Reading a nanobody interface through its substitutions

A lone tryptophan sits in a helix beside the strands that make up most of this binding site. It belongs to the target, a gamma-butyrobetaine hydroxylase-like N-terminal domain-containing protein from the Telluria group. The binder is a nanobody of 122 residues.

Target sequence: MSIQSISNHPARGMLEIVLDSGASRTLTHATLREGCRCADCTALRRAGTPLQADGAIRLLAVEPVGAYGVQLVFSDRHDRGIYPWIYLEQLSDRAASGPPLP

Starting nanobody: QVQLQESGGGLVQPGGSLRLSCAASGYDPSIKADNWVRQAPGEGREWVSGIFLDFPLTYYADSVKGRFTIARDNVKNTLYLLMDSLKSDDTAVYYCARSKRIYLTEIDFDYWGQGTQVTVSS

In silico complex, binder last:
């Protein structure tokens, strides 16, 4: 696991991730919501109608899933997505380089 | 059942330091996180920091990042908050609280302590 700590910026809808190296990355709450890999969100992508999260979406809570990662709870009541720590790092890398999320 | 009791609050000048402690007794296997929450006079409650009980990942509100450190002593079942570089805006009653998850914007915890007053004034 390369993530050391997390800081939330609720007014801006951003999550800051500090890596073991001390490097800092940011993810918008909308990017996290759009990156959900649960069955419902995967089905939307396959149907060609992926969710485009409102900029007002907010990350409300984080629930640990063993040592594997976290379940994220969003302000639209969506809480079915599991985010492995490596996936969070990958999302933060893609956001920094600017590619569209999957 | 879990019981929580804070200590270590007091009066300090700006730039000063304090260490808060929260002693816990009892057991509830559904609880996964320890938290610090504060409430300034006339304000709502503000989540400050959290730590997962089962692995060493910490969370901080932006307002305290880099100045506050959360830690646990699992043998003593005691939660700590080391507060450095204190500012007048840090004046509040500080509570420890336990929950299934770390709340990042709202606070609704299963167990609360009684609170300890921290006052930062020149």
């Amino acid at each position: 696991m390369s993530i050391q700590s997390i800081s939330n910026h609720p007014a801006r809808g951003m999550l800051e991730i500090v890596l073991d190296s001390g490097a800092s990355r940011t993810l918008t709450h909308a990017t996290l919501r759009e990156g959900c890999r649960c069955a419902d969100c995967t089905a939307l992508r396959r149907a060609g109608t992926p969710l485009q999260a409102d900029g007002a979406i907010r990350l409300l809570a984080v629930e640990p899933v063993g040592a594997y990662g976290v379940q994220l709870v969003f302000s639209d009541r969506h809480d079915r997505g599991i985010y492995p720590w490596i996936y969070l790092e990958q999302l933060s890398d893609r956001a920094a380089s600017g590619p569209p999320l999957p | 059942q879990v019981q929580l009791q804070e200590s270590g609050g007091g009066l300090v000048q700006p730039g000063g330091s304090l260490r808060l402690s929260c002693a816990a007794s009892g057991y509830d296997p559904s609880i996964k996180a320890d938290n610090w929450v504060r409430q300034a006079p006339g304000e709502g409650r503000e989540w400050v920091s959290g730590i997962f009980l089962d692995f060493p990942l910490t969370y901080y509100a932006d307002s305290v990042k880099g100045r506050f450190t959360i830690a646990r002593d699992n043998v003593k079942n005691t939660l700590y908050l080391l507060m450095d570089s204190l500012k007048s805006d840090d004046t509040a009653v500080y509570y420890c609280a336990r929950s299934k998850r770390i709340y990042l914007t709202e606070i609704d915890f299963d167990y609360w302590g009684q609170g300890t007053q921290v006052t930062v004034s020149s």

Every structure here, and every gain or loss in binding, is a computational estimate rather than a measurement. Numbering runs sequentially along each chain, not by an antibody scheme, and residues are the nanobody's unless labelled as the target's.

At the start, the CDR2 loop and adjoining framework lie along the strand around target Ile6, while CDR3 follows target Leu60 to Glu63. Each variant is compared with the parent sequence, the best design so far. Its substitutions are kept only if it improves on that parent.

Q: With isoleucine in place of Phe52 and phenylalanine in place of Leu57, would the nanobody lose grip on the target?

A: Yes, its grip is predicted to loosen. In the parent's CDR2, Phe52 rests on target Pro64 and Val70, and Leu57 on target Ile3, Gln4 and Trp85. The variant cannot be placed reliably, so its contacts are unknown. Both positions remain hydrophobic, which suggests that shape matters too.

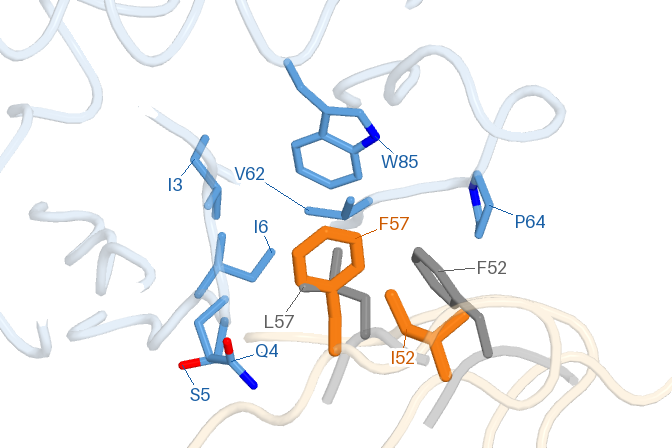
Isoleucine in place of Phe52 and phenylalanine in place of Leu57, with old side chains gray, new ones orange, and target residues including Pro64 and Trp85 blue. Dashes in these pictures mark polar contacts in a single prediction; some don't hold up in repeat predictions, and the text doesn't count them.

Q: Is the variant with proline in place of Leu104 and serine in place of Thr105 a stronger binder than the parent sequence?

A: No, it is modelled as weaker, with no dependable pose. In CDR3, Leu104 lies against target Asn8, Leu59 and Val62 and shares a backbone hydrogen bond with target Leu60, while Thr105 only grazes the surface. Proline lacks an amide hydrogen and may disrupt that backbone pairing.

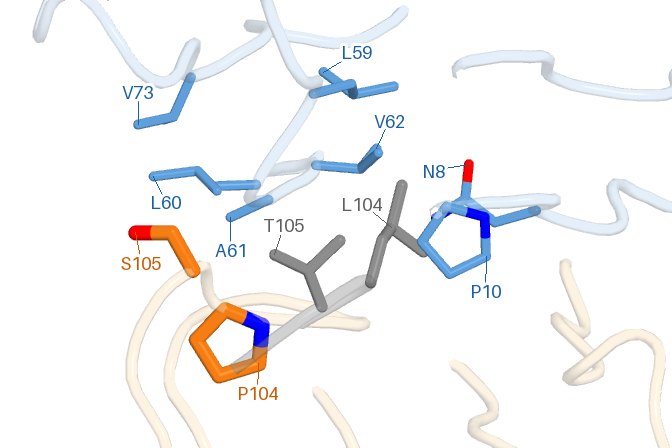
Proline in place of Leu104 and serine in place of Thr105, overlaid on the parent's pose near target Asn8, Leu59 and Leu60.

Q: Any binding penalty from phenylalanine in place of Tyr103 and arginine in place of Thr105?

A: Yes, a predicted penalty. Tyr103 covers target Ala61, and Thr105 brushes target Pro10, Leu59 and Leu60. A long, charged arginine may suit those nonpolar neighbours poorly, but the variant's placement is uncertain, and losing the tyrosine hydroxyl could also matter.

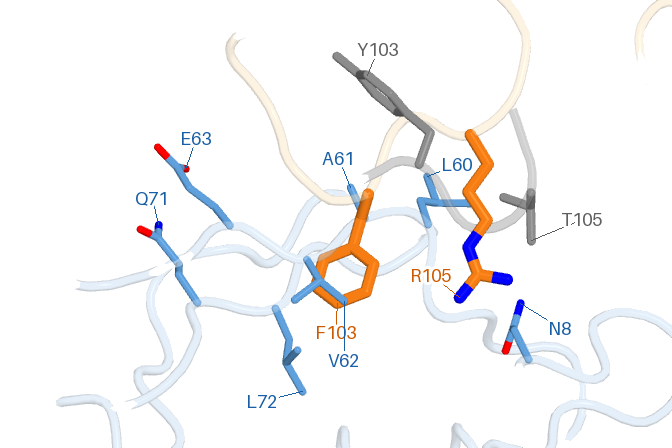
Phenylalanine in place of Tyr103 and arginine in place of Thr105, overlaid on the parent's pose near target Leu60 and Ala61.

Q: Would proline in place of Leu57 and glutamate in place of Asp108 loosen the nanobody's grip?

A: No, its predicted grip tightens greatly, and this becomes the parent sequence. Pro57 keeps leucine's partners and adds target Ser5 and Ile6. Nearby, Thr58 gains a backbone hydrogen bond with target Gln4, Tyr60 meets target Ser5, and Phe55 reaches target Gly66, although Asp62 loses its hydrogen bond to target His9.

Proline's ring restricts the backbone and may hold CDR2 in a shape that pairs well with the target strand. Position 108 in CDR3 makes no lasting contact before or after, though a contribution from it cannot be excluded.

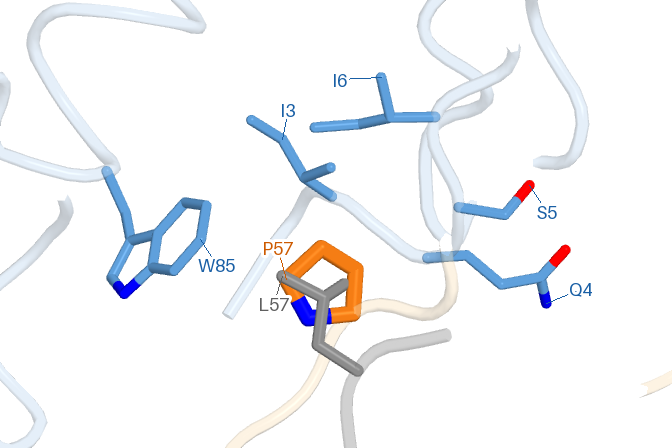
Proline in place of Leu57, beside target Ile3, Gln4, Ser5, Ile6 and Trp85.

Q: Do valine in place of Tyr103 and glutamate in place of Leu104 make a stronger binder?

A: No, a far weaker one is predicted, and no clear binding arrangement emerges. Glutamate brings a charge to where leucine met target Leu59 and Val62, a probably costly mismatch. Valine may also cover target Ala61 less well than a ring does.

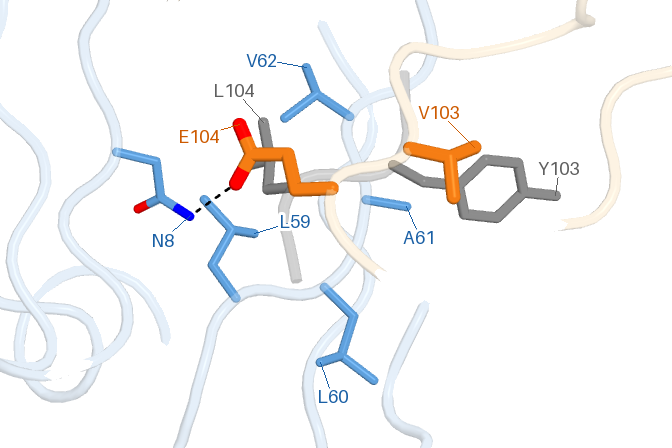
Valine in place of Tyr103 and glutamate in place of Leu104, with target Leu59, Ala61 and Val62.

Q: Is there a penalty for tyrosine in place of Phe55 and methionine in place of Pro57?

A: Yes, a large computed penalty. Position 55 gives up target Pro64 and Gly66, keeping target Ala67 and picking up target Trp85. Methionine loses proline's contacts with target Gln4 and Ile6, and the recent gains at Thr58 and Tyr60 disappear. The pattern suggests that CDR2 sits less closely along the strand.

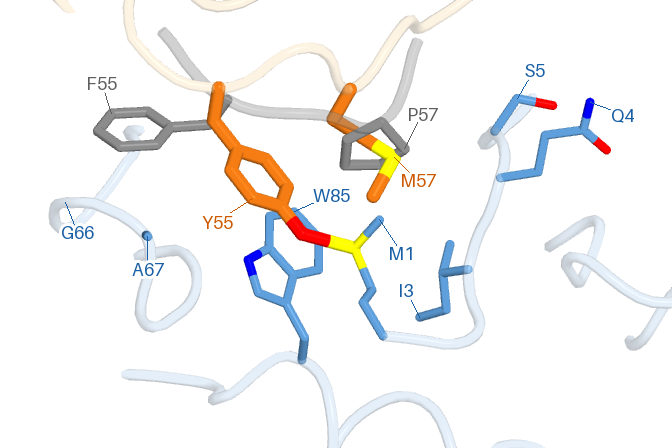
Tyrosine in place of Phe55 and methionine in place of Pro57, with target Ile3, Ala67 and Trp85.

Q: If phenylalanine stood in place of Tyr103 and valine in place of Leu104, would the grip slacken?

A: Yes, the modelled grip loosens. Phe103 still covers target Ala61, and Val104 keeps the backbone bond but trades contact with target Val62 for target Leu60. Framework Lys65 also stops leaning on target Glu16. Valine may simply be too short to fill leucine's space.

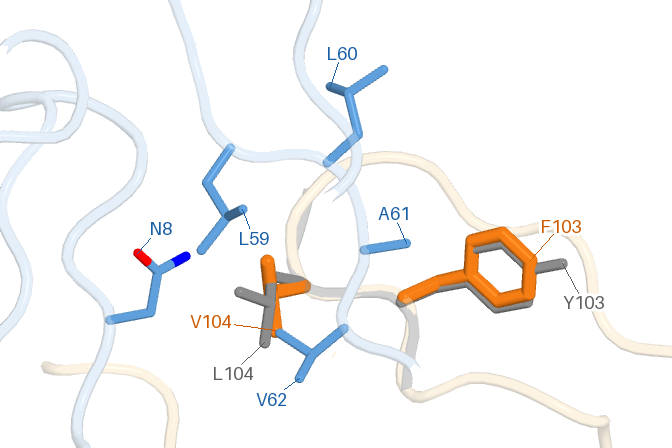
Phenylalanine in place of Tyr103 and valine in place of Leu104, with target Leu60, Ala61 and Val62.

Q: With arginine in place of Tyr59 and asparagine in place of Arg101, is binding stronger?

A: No, it is expected to be far weaker. In the parent, Tyr59 of CDR2 spans target Ile6 and Val62, and Arg101 of CDR3 forms a salt bridge with target Glu63. The variant has no trustworthy pose, but adding charge at a nonpolar patch and removing it beside a glutamate could each hurt.

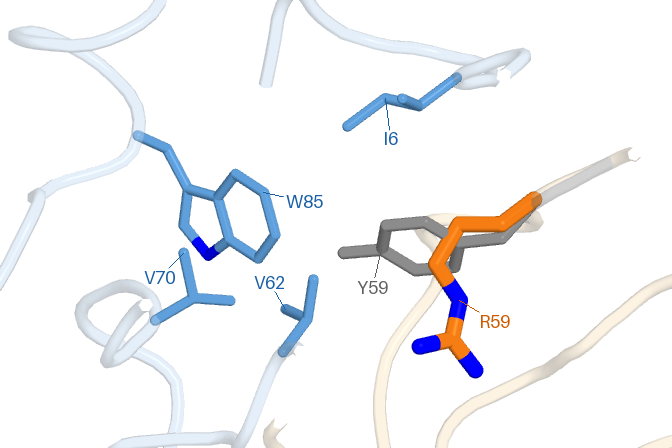
Arginine in place of Tyr59, overlaid on the parent's pose near target Ile6 and Val62.

Q: Any cost to binding from tryptophan in place of Leu53 and arginine in place of Lys100?

A: None; the prediction is a bonus, and both substitutions enter the parent sequence. Lys100 in CDR3 only skims target Glu63 and Pro64, whereas arginine lies against that glutamate and forms a salt bridge. Its broad charged group may more than repay the packing lost between Lys32 of CDR1 and target Pro64, and between Lys65 and target Glu16. Neither residue at CDR2 position 53 holds a steady contact, so tryptophan's share is unknown.

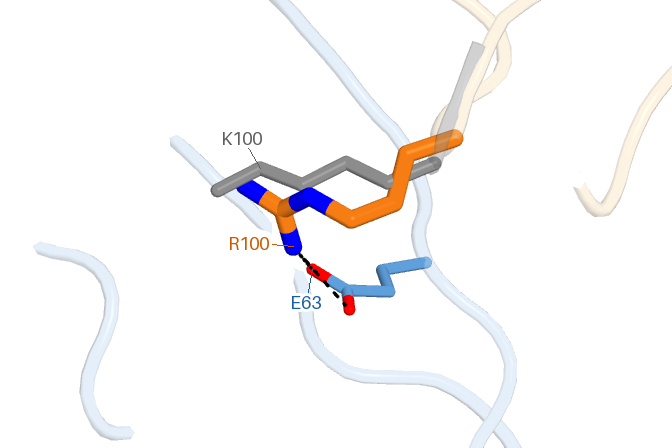
Arginine in place of Lys100, beside target Glu63.

Q: Would the nanobody lose grip with leucine in place of Tyr103 and isoleucine in place of Thr105?

A: Yes, its computed grip loosens. Leu103 hardly reaches target Ala61, which tyrosine covered. Ile105 keeps target Pro10 and adds target Leu60, and Lys32 and Lys65 regain their packing. These gains perhaps fail to offset the missing ring.

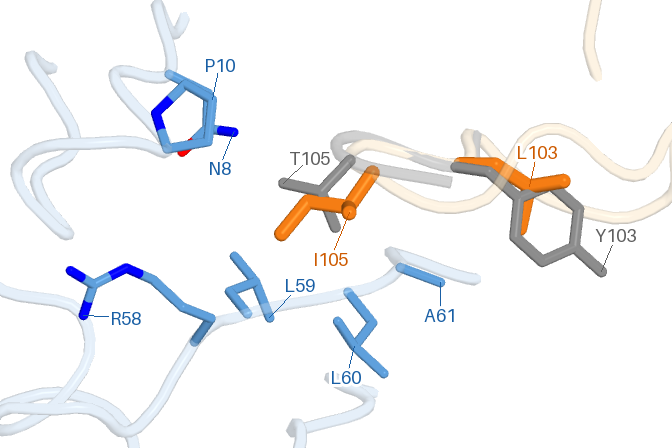
Leucine in place of Tyr103 and isoleucine in place of Thr105, with target Pro10, Leu60 and Ala61.

Q: Is a variant with isoleucine in place of Pro57 and threonine in place of Ile102 stronger than its parent?

A: No, it is predicted to be far weaker, and its position on the target is unresolved. In this parent, Pro57 touches target Ile3, Gln4 and Trp85, while Ile102 in CDR3 pairs its backbone with target Val62. The substitutions may unsettle both loops at once.

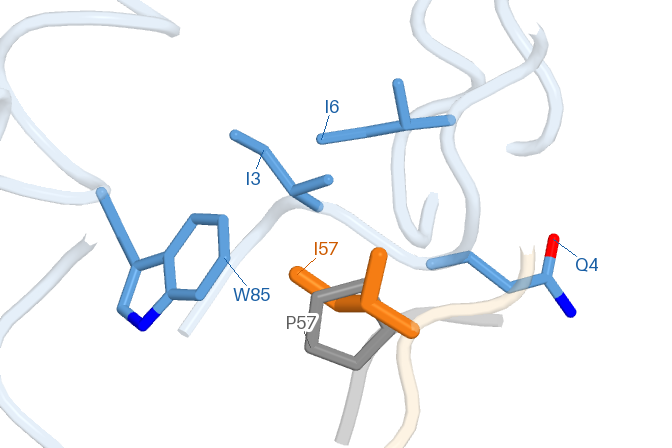
Isoleucine in place of Pro57, with target Ile3, Gln4, Ile6 and Trp85.

Q: Any penalty from leucine in place of Pro57 and glutamine in place of Glu106?

A: Yes, a heavy predicted penalty, with no reliable complex to inspect. Restoring leucine plausibly undoes proline's shaping of CDR2. However, Glu106 in CDR3 rests on target Leu60 in this parent, and removing its charge may contribute.

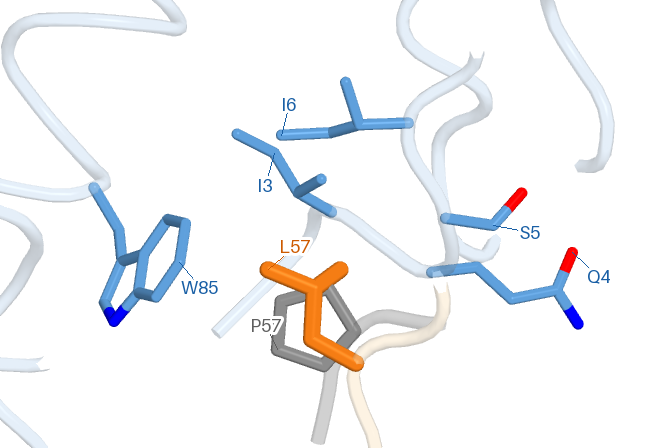
Leucine in place of Pro57, with target Ile3, Gln4 and Trp85.

Q: With asparagine in place of both Asp54 and Phe55, would the grip loosen?

A: No, it is predicted to tighten, and this variant becomes the parent sequence. Phe55 lay across target Pro64, Gly66 and Ala67. Asn55 keeps the proline contact and hydrogen-bonds to the backbone of target Gly66 and Gly69. Glycine leaves its backbone accessible, which probably suits a small amide.

Asn54 grazes target Gly66 and Ala67, where aspartate had no steady contact, and Lys32 and Lys65 recover their packing. The credit belongs to the two substitutions jointly.

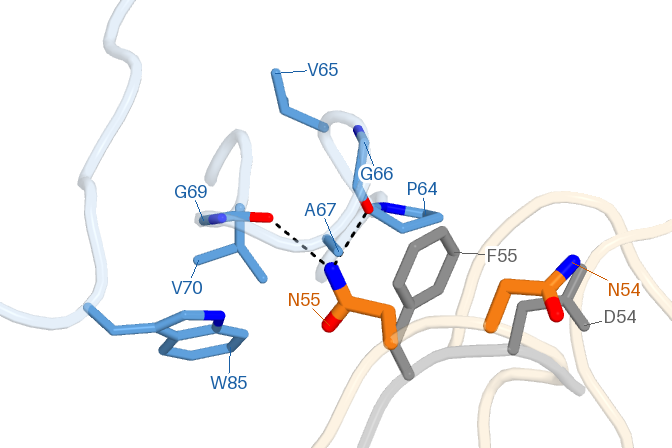
Asparagine in place of Asp54 and Phe55, with target Pro64, Gly66 and Gly69.

Q: Do isoleucine in place of Pro57 and lysine in place of Arg100 strengthen binding?

A: No, modelled binding is weaker. Isoleucine touches target Ile3, Ile6 and Trp85, just as proline now does. Lysine still meets target Glu63 but forms no salt bridge, and Asn55 loses its bond to target Gly66. Positive charge alone seems insufficient at position 100, though either substitution could be responsible.

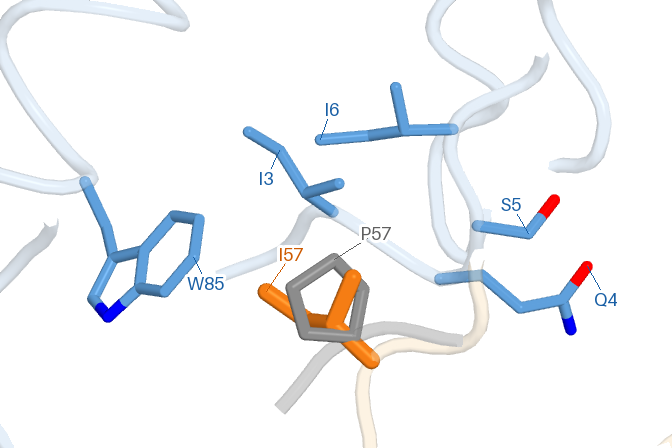
Isoleucine in place of Pro57, beside target Ile3, Ile6 and Trp85.

Q: Does binding pay a price for tryptophan in place of Ile102 and leucine in place of Glu106?

A: Yes, a large one is computed. Trp102 keeps the backbone bond with target Val62 and also presses against that residue. Meanwhile, Tyr59 loses target Val62, and Arg100 loses its packing and salt bridge with target Glu63. The bulky ring may crowd its neighbours. Position 106 has no persistent contact in either design.

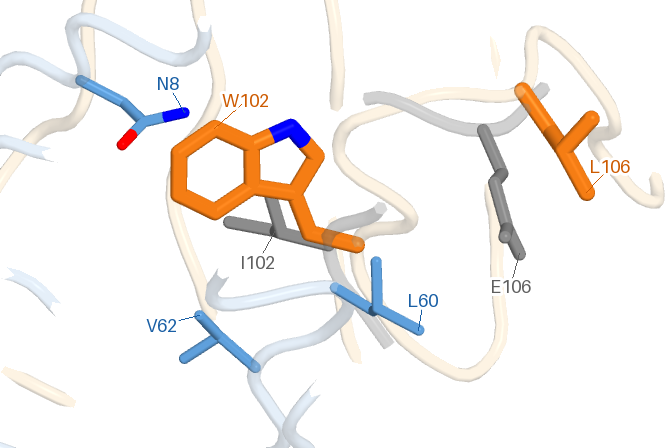
Tryptophan in place of Ile102 and leucine in place of Glu106, with target Asn8, Leu60 and Val62.

Q: Would tyrosine in place of Phe52 and isoleucine in place of Pro57 cost the nanobody some grip?

A: Yes, its expected grip loosens. Tyr52 swaps packing on target Val62 for a hydrogen bond to that residue's backbone. Ile57 adds target Ser5, and Thr58 gains a bond to the backbone of target Gln4. Yet Lys32, Lys65 and Arg100 all lose packing, so the local gains may come at the expense of the overall fit.

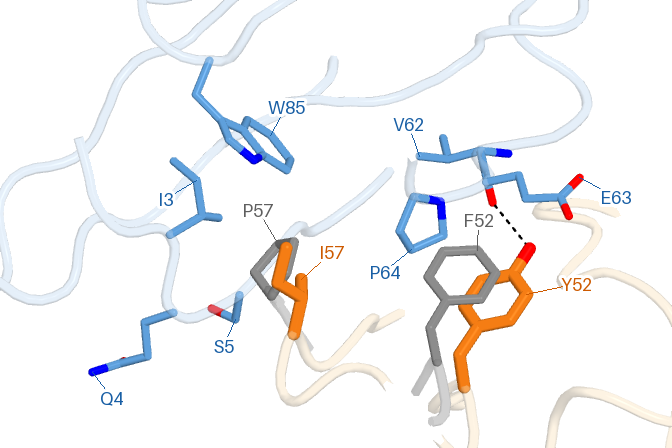
Tyrosine in place of Phe52 and isoleucine in place of Pro57, with target Ser5, Val62, Pro64 and Trp85.

Q: Is the variant with tyrosine in place of Phe52 and proline in place of Tyr103 a stronger binder?

A: No, the prediction is weaker. Tyr52 again bonds to the backbone of target Val62, this time leaving target Glu63. Pro103 loses target Ala61 and only brushes target Leu60. Ile102 loses its backbone bond with target Val62, suggesting that proline distorts CDR3. Lys32 and Arg100 lose packing in both Tyr52 variants, so the hydroxyl may share the blame.

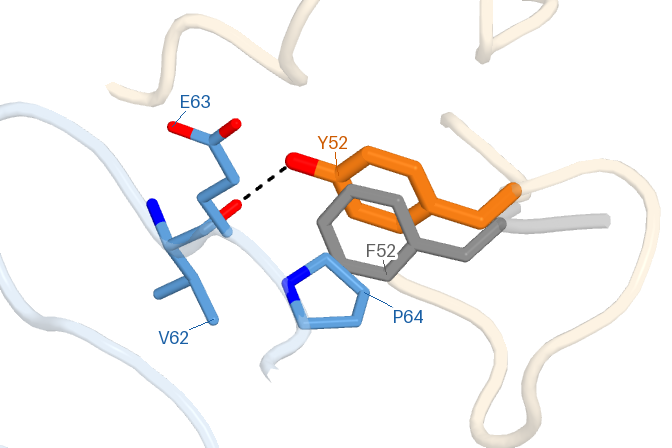
Tyrosine in place of Phe52, with target Val62, Glu63 and Pro64.

The best design overall carries Trp53, Asn54, Asn55, Pro57, Arg100 and Glu108. It is predicted to bind far better than the starting nanobody, and its interface is modelled with confidence.

Final nanobody: QVQLQESGGGLVQPGGSLRLSCAASGYDPSIKADNWVRQAPGEGREWVSGIFWNNPPTYYADSVKGRFTIARDNVKNTLYLLMDSLKSDDTAVYYCARSRRIYLTEIEFDYWGQGTQVTVSS

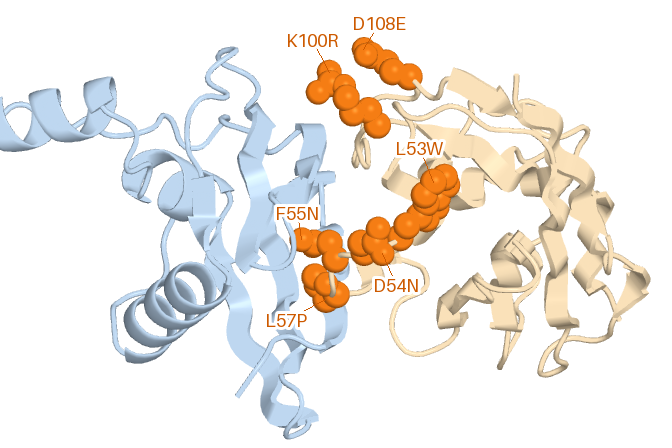
The whole final complex, with the target pale blue, the nanobody pale orange, and side chains that differ from the start as orange spheres.

For this target, the predictions favor a binder that pairs its backbone with two stretches: Thr58, Tyr60 and Asp62 along target Gln4 to Asn8, and Ile102 and Leu104 along target Leu60 to Val62. Around that pairing, they favor proline at 57 beside target Trp85, phenylalanine at 52 and tyrosine at 59 around target Val62, tyrosine at 103 over target Ala61, and leucine's nonpolar reach at 104. The preferred polar groups are a small amide at 55 for the target's glycine backbones, introduced together with Asn54, and arginines at 100 and 101 for target Glu63.

The predictions disfavor variants that replace Pro57 or Tyr103, put charge at 59 or 104, insert proline at 103 or 104, add bulk at 102, or add a hydroxyl at 52. Because the substitutions come in pairs, each single-position preference remains an inference. Throughout, a new contact needs weighing against whatever is lost elsewhere in the interface.